Client: The target is biliverdin-producing heme oxygenase from Hyphomicrobiales.

Target sequence: MRSVRALLHAATAELHAEVEARLNPMLVQGETGYASFLRANAAAIVPVEETLEVAGIAALLSDWDMRRRSSALLDDIEALGAERPQPVSSPDMQGEAFMLGAAYVLEGSRLGAKILTRDILADAGPRMRVASRFLRHGEGQQLWPSFVVRLEGSQAVQDAPDEAVKGAETVFALFDAAARSVAQADGVLTHV

Starting minibinder sequence: MRFSRRDALRLLRIALLAYGLWAYGIDPDDPELDDFLDRPIASDPAEVRREVAEFIERMRRRQR

Predicted complex (target, then binder):
Amino acid sequence: MRSVRALLHAATAELHAEVEARLNPMLVQGETGYASFLRANAAAIVPVEETLEVAGIAALLSDWDMRRRSSALLDDIEALGAERPQPVSSPDMQGEAFMLGAAYVLEGSRLGAKILTRDILADAGPRMRVASRFLRHGEGQQLWPSFVVRLEGSQAVQDAPDEAVKGAETVFALFDAAARSVAQADGVLTHV
Amino acid sequence: MRFSRRDALRLLRIALLAYGLWAYGIDPDDPELDDFLDRPIASDPAEVRREVAEFIERMRRRQR
């Protein structure tokens, strides 16, 4: 009835909104808040990408090297003179449906990154603008649309959509944990 | 500790757009999104909601 992308969105929309509610307020708190935003993303994305790589995500997404964003995040954090965050502990991620559900969250965050690039960085000072590798990553390369094509074409996801939902839920929970941990450590606000 | 009205409206627009793009699989590289984001943000939450809803519906129609 509903496409796999629509199913994943419907199943995880509330979790997505909760994560955004914790992360996005960091962006309106100046350079310090922006550094916390990057550190929170890295605290989740770095261990998730490592876990997916060990599990074989590159065999599922032949363009994985173009999709991974860990180095962009860490380079941006370094450019701001901020410390690397304590990464969250990522659980094992096994099975094509589960891994594509996890990747759905990573790739879908590009939608927010485009909006944030235009809305937040336009008014930013020079240090935040030069530390924009993460937010601008993959710009113009159609990575979200091509991921959606691959997600919708996966027989494993069609056969086990609940596994893809579990993968997406897992990654959203890690983002939430990362945002809570960094906000606590940095003393930034995480709600309006 | 409170955010300014401008920042609150910016956060609202971001949330509504992200929801719509995710819900309908809209391409974030579509130049119509850039055009929408270049417009001044409305000073009223109801108008922000209306403008985002109209944009998302227009983008949905173009997917056909």

Consultant: All structures and binding outcomes here are computed predictions, not experimental measurements.

Client: Imagine the starting binder with only p.Asp29Glu. How would its affinity compare?

Consultant: Predicted affinity is comparable, so the start remains the incumbent. In the binder's loop between helices 1 and 2, Asp29 hydrogen-bonds to the target backbone at Gly140 and Gln142. The longer glutamate keeps only the Gly140 bond, and binder Asp27 also lets go of Gln142. These loop bonds seem to have some slack.

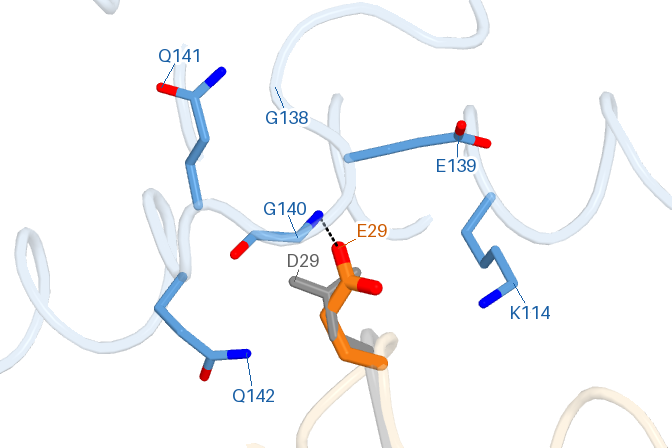
Binder p.Asp29Glu near target Gly140 and Gln142, with the old side chain gray, the new one orange and target residues blue. Only one of the repeated predictions is pictured each time, with dashes for its possible hydrogen bonds; some don't hold up in repeat predictions, and the text doesn't count them.

Client: Would p.Ala23His strengthen the grip?

Consultant: No, it weakens the predicted grip. Ala23, in binder helix 1, rests against target His9 and makes a backbone hydrogen bond to target Arg5. Histidine keeps the His9 contact but loses the bond, and binder Leu21 slips off target Leu111. The ring may fit poorly enough to shift the helix.

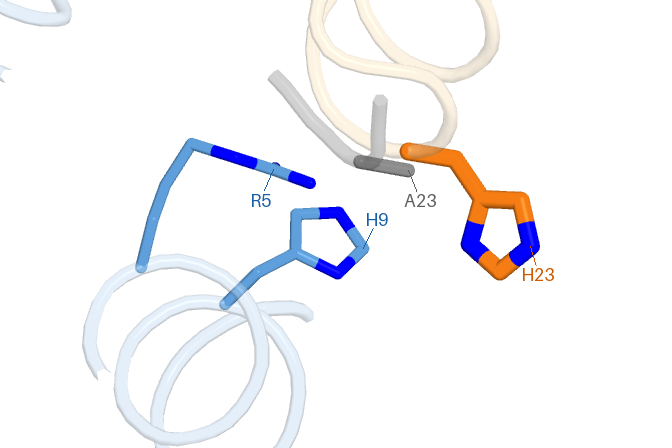
Binder p.Ala23His with target Arg5 and His9.

Client: What's the likely effect of p.Ala15Val/p.Asp38Pro?

Consultant: Likely a large loss in binding. Position 15, in binder helix 1, only grazes target Glu20 either way. In helix 2, proline removes Asp38's salt bridge to target Arg118, and binder Arg6 also loses its bridge to target Asp123. Proline can disrupt a helix and valine is a mediocre helix former, so either could contribute.

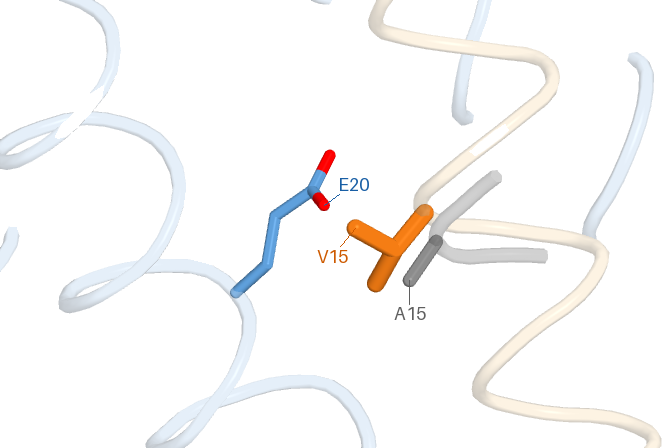
Binder p.Ala15Val beside target Glu20.

Client: True or false: p.Arg13Lys/p.Leu37Ile would boost affinity.

Consultant: False; predicted affinity stays level, and the incumbent stands. In binder helix 1, lysine fails to keep Arg13's salt bridge to target Asp119. In helix 2, isoleucine preserves Leu37's packing against target Ile115 and Arg118 and also reaches Asp119. Both mutations may be harmless, or their effects may cancel.

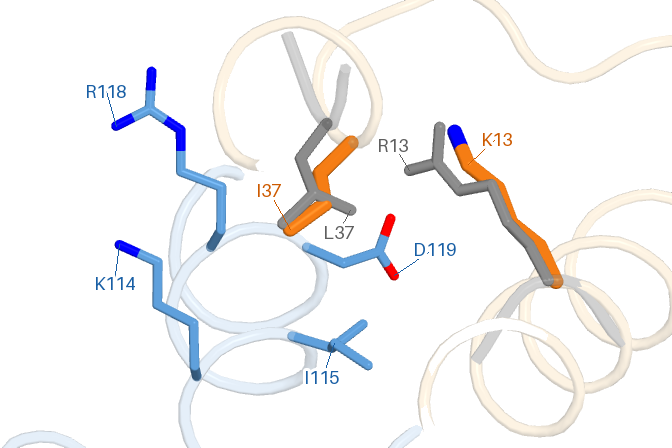
Binder p.Arg13Lys/p.Leu37Ile with target Ile115, Arg118 and Asp119.

Client: Should p.Ile14Lys/p.Ala23Gly be considered a downgrade?

Consultant: Yes, a severe predicted downgrade, with no reliable bound arrangement to inspect. Ile14, in binder helix 1, normally nestles among target Ile115, Leu116, Asp119 and Ile120. Lysine would bring a charge into that mostly greasy patch, while glycine could loosen the helix where it meets target Arg5 and His9. Both are plausible causes, and this design cannot separate them.

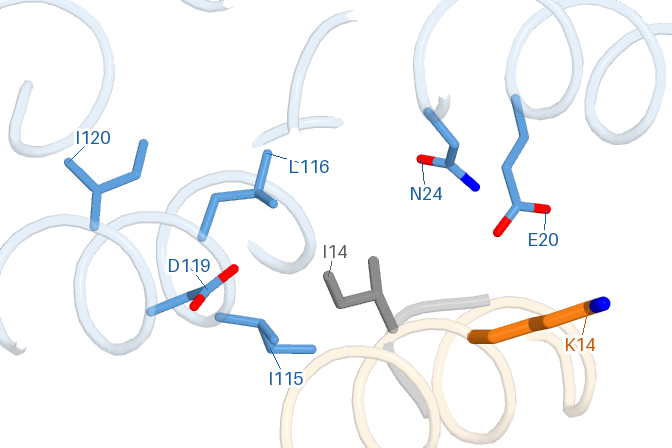
Binder p.Ile14Lys with target Ile115, Leu116, Asp119 and Ile120.

Client: Which binds more tightly, the p.Arg13Thr variant or the incumbent?

Consultant: The incumbent is predicted to. Threonine loses the salt bridge to target Asp119, and neighbouring binder Ile14 loses touch with target Ile120. The lysine design lacked that bridge too and held level, so the bridge alone is an incomplete explanation. A long, positive, helix-friendly side chain may be what matters, although Ile37 could have compensated there.

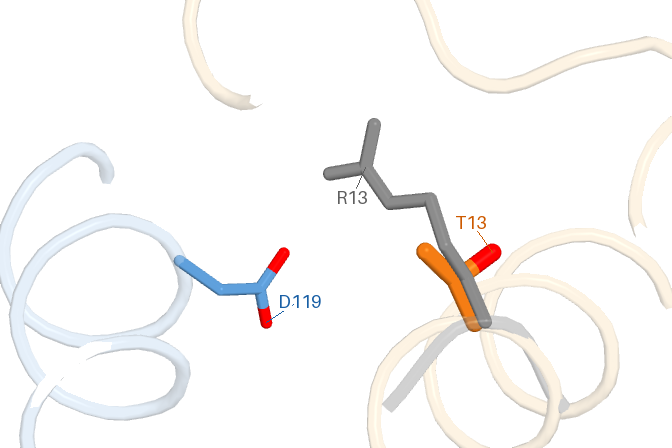
Binder p.Arg13Thr near target Asp119.

Client: Suppose the only difference is p.Phe3Ile. Where does affinity land?

Consultant: Roughly unchanged in the prediction, so the mutation is not kept. Phe3, in the binder's N-terminal loop, spreads over target Pro25, Val28, Gln29, Leu189, His191 and Val192. Isoleucine retains Pro25, Val28 and Val192. A smaller hydrophobic group apparently covers enough of this patch.

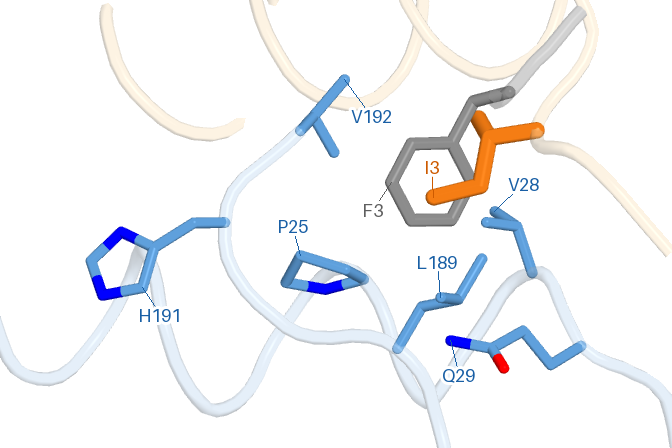
Binder p.Phe3Ile with target Pro25, Val28, Gln29, Leu189, His191 and Val192.

Client: Would p.Ala15Leu tighten the binder's hold?

Consultant: No, the modelled hold is weaker. Like alanine, leucine merely brushes target Glu20, and the contacts do not explain the loss. Since valine also appeared in a weaker design, larger hydrophobic residues may be unwelcome at this spot on helix 1.

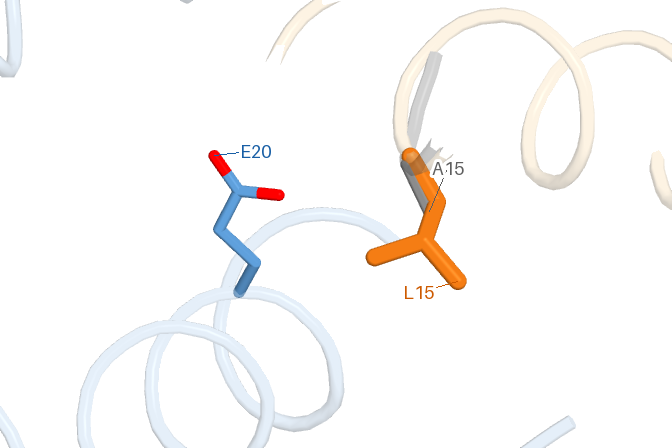
Binder p.Ala15Leu beside target Glu20.

Client: What should I expect from p.Ala8Tyr/p.Tyr19Asp?

Consultant: Likely a gain in binding, and this design becomes the incumbent. Both positions lie in binder helix 1. Ala8 has no lasting target contact, whereas tyrosine reaches target Val192. At position 19, aspartate replaces the ring's packing against target His9 with a hydrogen bond. Binder Trp22 loses its backbone bond to target Arg5. The added hydrophobic contact or the new polar pairing could outweigh that, but neither can be credited alone.

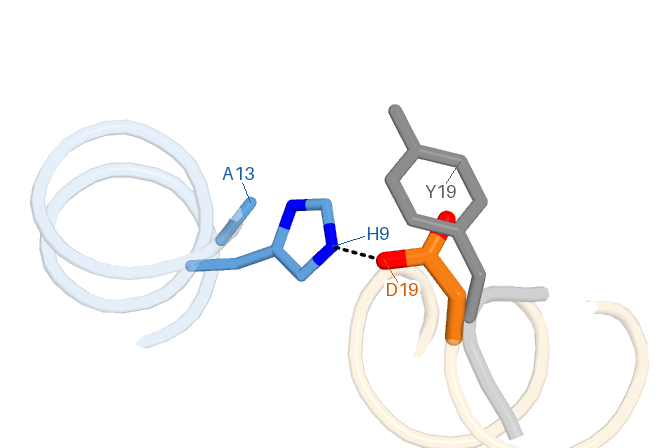
Binder p.Tyr19Asp with target His9 and Ala13.

Client: True or false: adding p.Arg10Tyr/p.Pro28Leu would raise affinity.

Consultant: False; computed affinity goes down. In binder helix 1, tyrosine still hydrogen-bonds to target Asp119 and touches target Val28, but cannot replace Arg10's salt bridge. In the loop, Pro28 lies against target Leu111, Lys114 and Trp144, while leucine meets Arg110 and Leu111. Binder Trp22 also shifts, gaining a bond to target Tyr104 but losing one to Gly108. Lost charge pairing or a less rigid loop could be responsible.

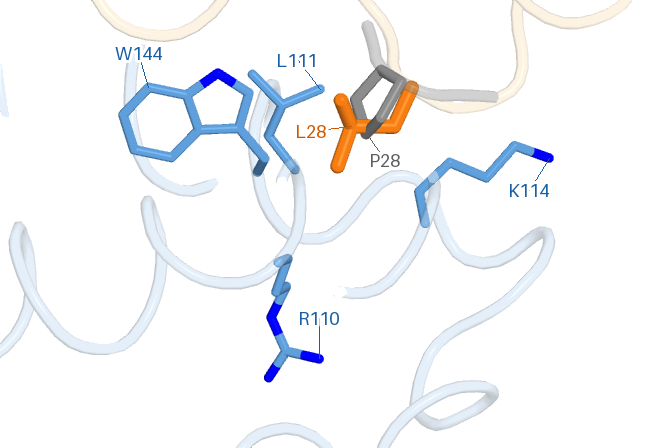
Binder p.Pro28Leu with target Arg110, Leu111, Lys114 and Trp144.

Client: Is p.Ala23Lys a step down from the incumbent?

Consultant: No, essentially a lateral move in predicted binding, and Ala23 stays. Lysine keeps both the backbone bond to target Arg5 and the packing against target His9. Size alone therefore seems not to explain histidine's result. A flexible chain may bend away where a ring cannot.

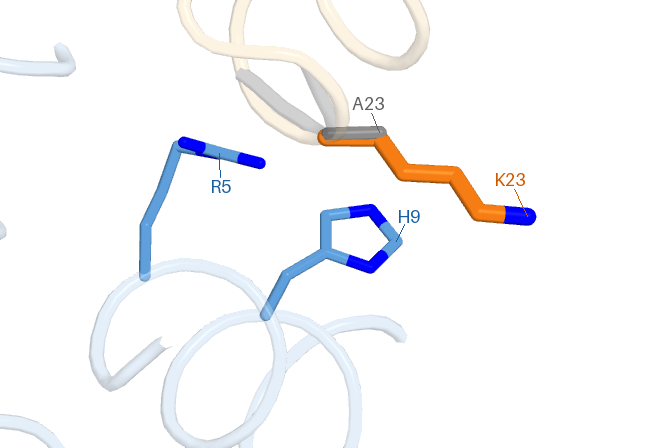
Binder p.Ala23Lys with target Arg5 and His9.

Client: Between the p.Gly25Asn variant and the incumbent, which binds more tightly?

Consultant: The variant is predicted to, and it becomes the incumbent. Gly25, in the loop after binder helix 1, hardly reaches target Arg5 and Trp144. Asparagine packs against Arg5 and target Val148 and hydrogen-bonds to Trp144. Binder Trp22 regains its backbone bond to Arg5, although binder Asp27 and Pro28 give up some packing. Asparagine tolerates many of the turn shapes glycine adopts, so it may preserve the loop while filling unused space.

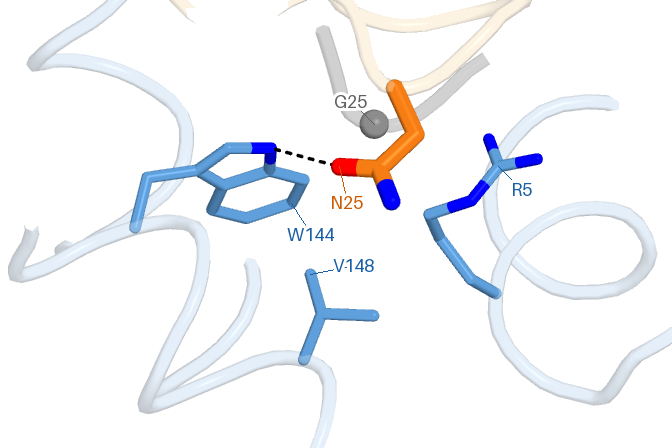
Binder p.Gly25Asn with target Arg5, Trp144 and Val148.

Client: Picture that incumbent with p.Arg10Glu/p.Leu37Glu. How does its affinity compare?

Consultant: Predicted affinity is far lower. Binder Glu10 forfeits arginine's salt bridge and hydrogen bond to target Asp119 and sits near target Asp123. Binder Glu37 still lies against target Ile115 and Arg118, but brings another negative charge close to Asp119. Repulsion from this acidic stretch is a likely cause, though each mutation's share is unknown.

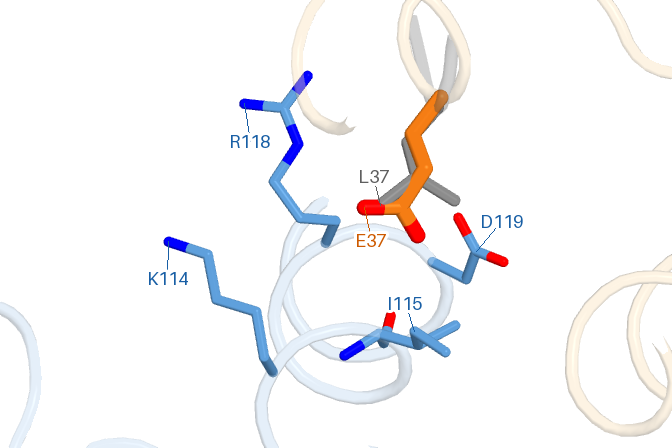
Binder p.Leu37Glu with target Ile115, Arg118 and Asp119.

Client: Would p.Leu11Asn/p.Asp34Tyr strengthen binding?

Consultant: No, it greatly weakens predicted binding. Leu11, in binder helix 1, covers target Asn24, Pro25, Val28 and Val192. Polar asparagine keeps only Asn24, leaving the hydrophobic partners behind. In helix 2, tyrosine still leans on target Arg118 but loses Asp34's salt bridges to it and to target Lys114. Either loss could matter.

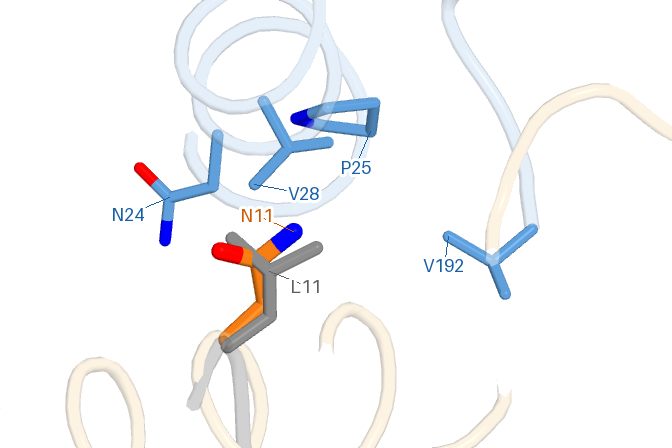
Binder p.Leu11Asn with target Asn24, Pro25, Val28 and Val192.

Client: What's the likely effect of p.Asp34Ala?

Consultant: Likely no real change, so the incumbent stays. Alanine also gives up the bridges to target Lys114 and Arg118, while binder Asp29 pairs with Lys114 instead. The same swap occurs in the previous design, which suggests its large loss comes from removing Leu11 or from tyrosine's bulk, rather than from the missing bridges.

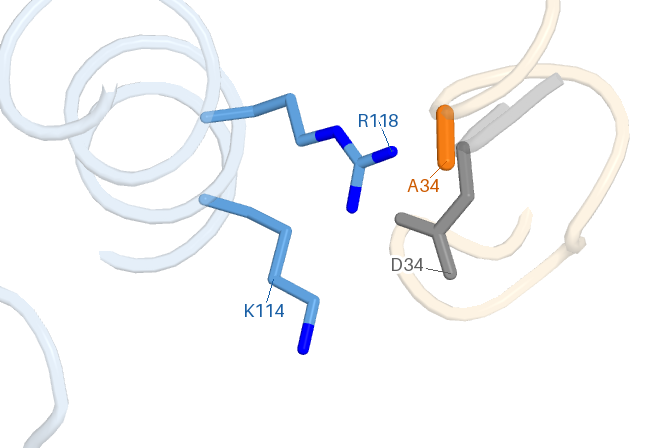
Binder p.Asp34Ala with target Lys114 and Arg118.

Client: True or false: p.Asp19Asn would improve affinity.

Consultant: False; modelled affinity stays level, and Asp19 is retained. Asparagine loses the hydrogen bond and only skims target His9, while binder Trp22 gains contact with that histidine. Neither the charge nor the bond looks essential. The earlier gain may therefore owe more to adding Tyr8 or removing Tyr19.

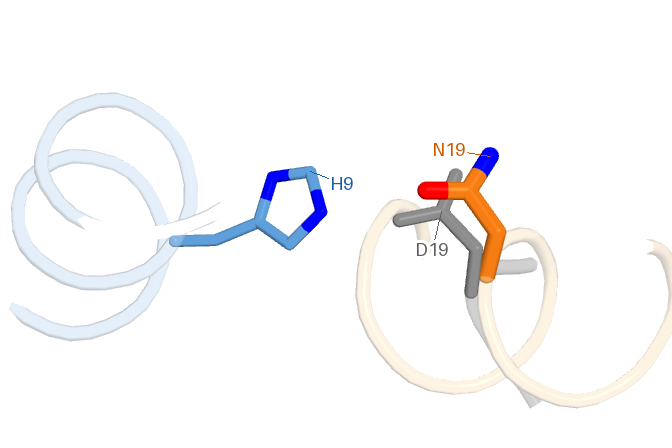
Binder p.Asp19Asn beside target His9.

Client: Which design comes out best overall?

Consultant: The one carrying p.Ala8Tyr/p.Tyr19Asp/p.Gly25Asn. It is predicted to bind far better than the start, with a confidently modelled interface.

Its sequence: MRFSRRDYLRLLRIALLADGLWAYNIDPDDPELDDFLDRPIASDPAEVRREVAEFIERMRRRQR

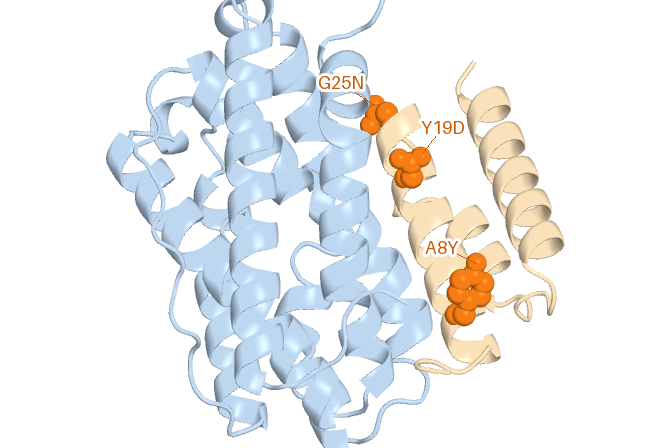
The whole final complex, with the target pale blue, the binder pale orange and side chains that differ from the start as orange spheres.

Client: What does this target want from a binder?

Consultant: The predictions favor a hydrophobic face along helix 1. Binder Leu11 and Tyr8, helped by phenylalanine or isoleucine at position 3, cover the target's Pro25, Val28 and Val192 patch. Binder Ile14, Leu17 and Leu21 gather around target Ile115, joined by leucine or isoleucine at position 37. Binder Trp22 sits among target His16, Tyr104, Leu111 and Phe172, though its importance is inferred from contacts alone.

Around that face, they favor arginine at binder position 10 and a long positive residue at 13, near target Asp119. In the loop, Asn25 against target Trp144 is the one gain traceable to a single mutation. Binder Pro28 and Asp38 are sensible to keep, while positions 19, 29 and 34 tolerate the modest substitutions tried.

They argue against leucine at binder position 15, histidine at 23 and threonine at 13. With less certainty, because those mutations came in pairs, they also discourage polar or charged residues at 11 and 14, acids facing target Asp119 and Asp123, and proline or glycine within the binder's helices.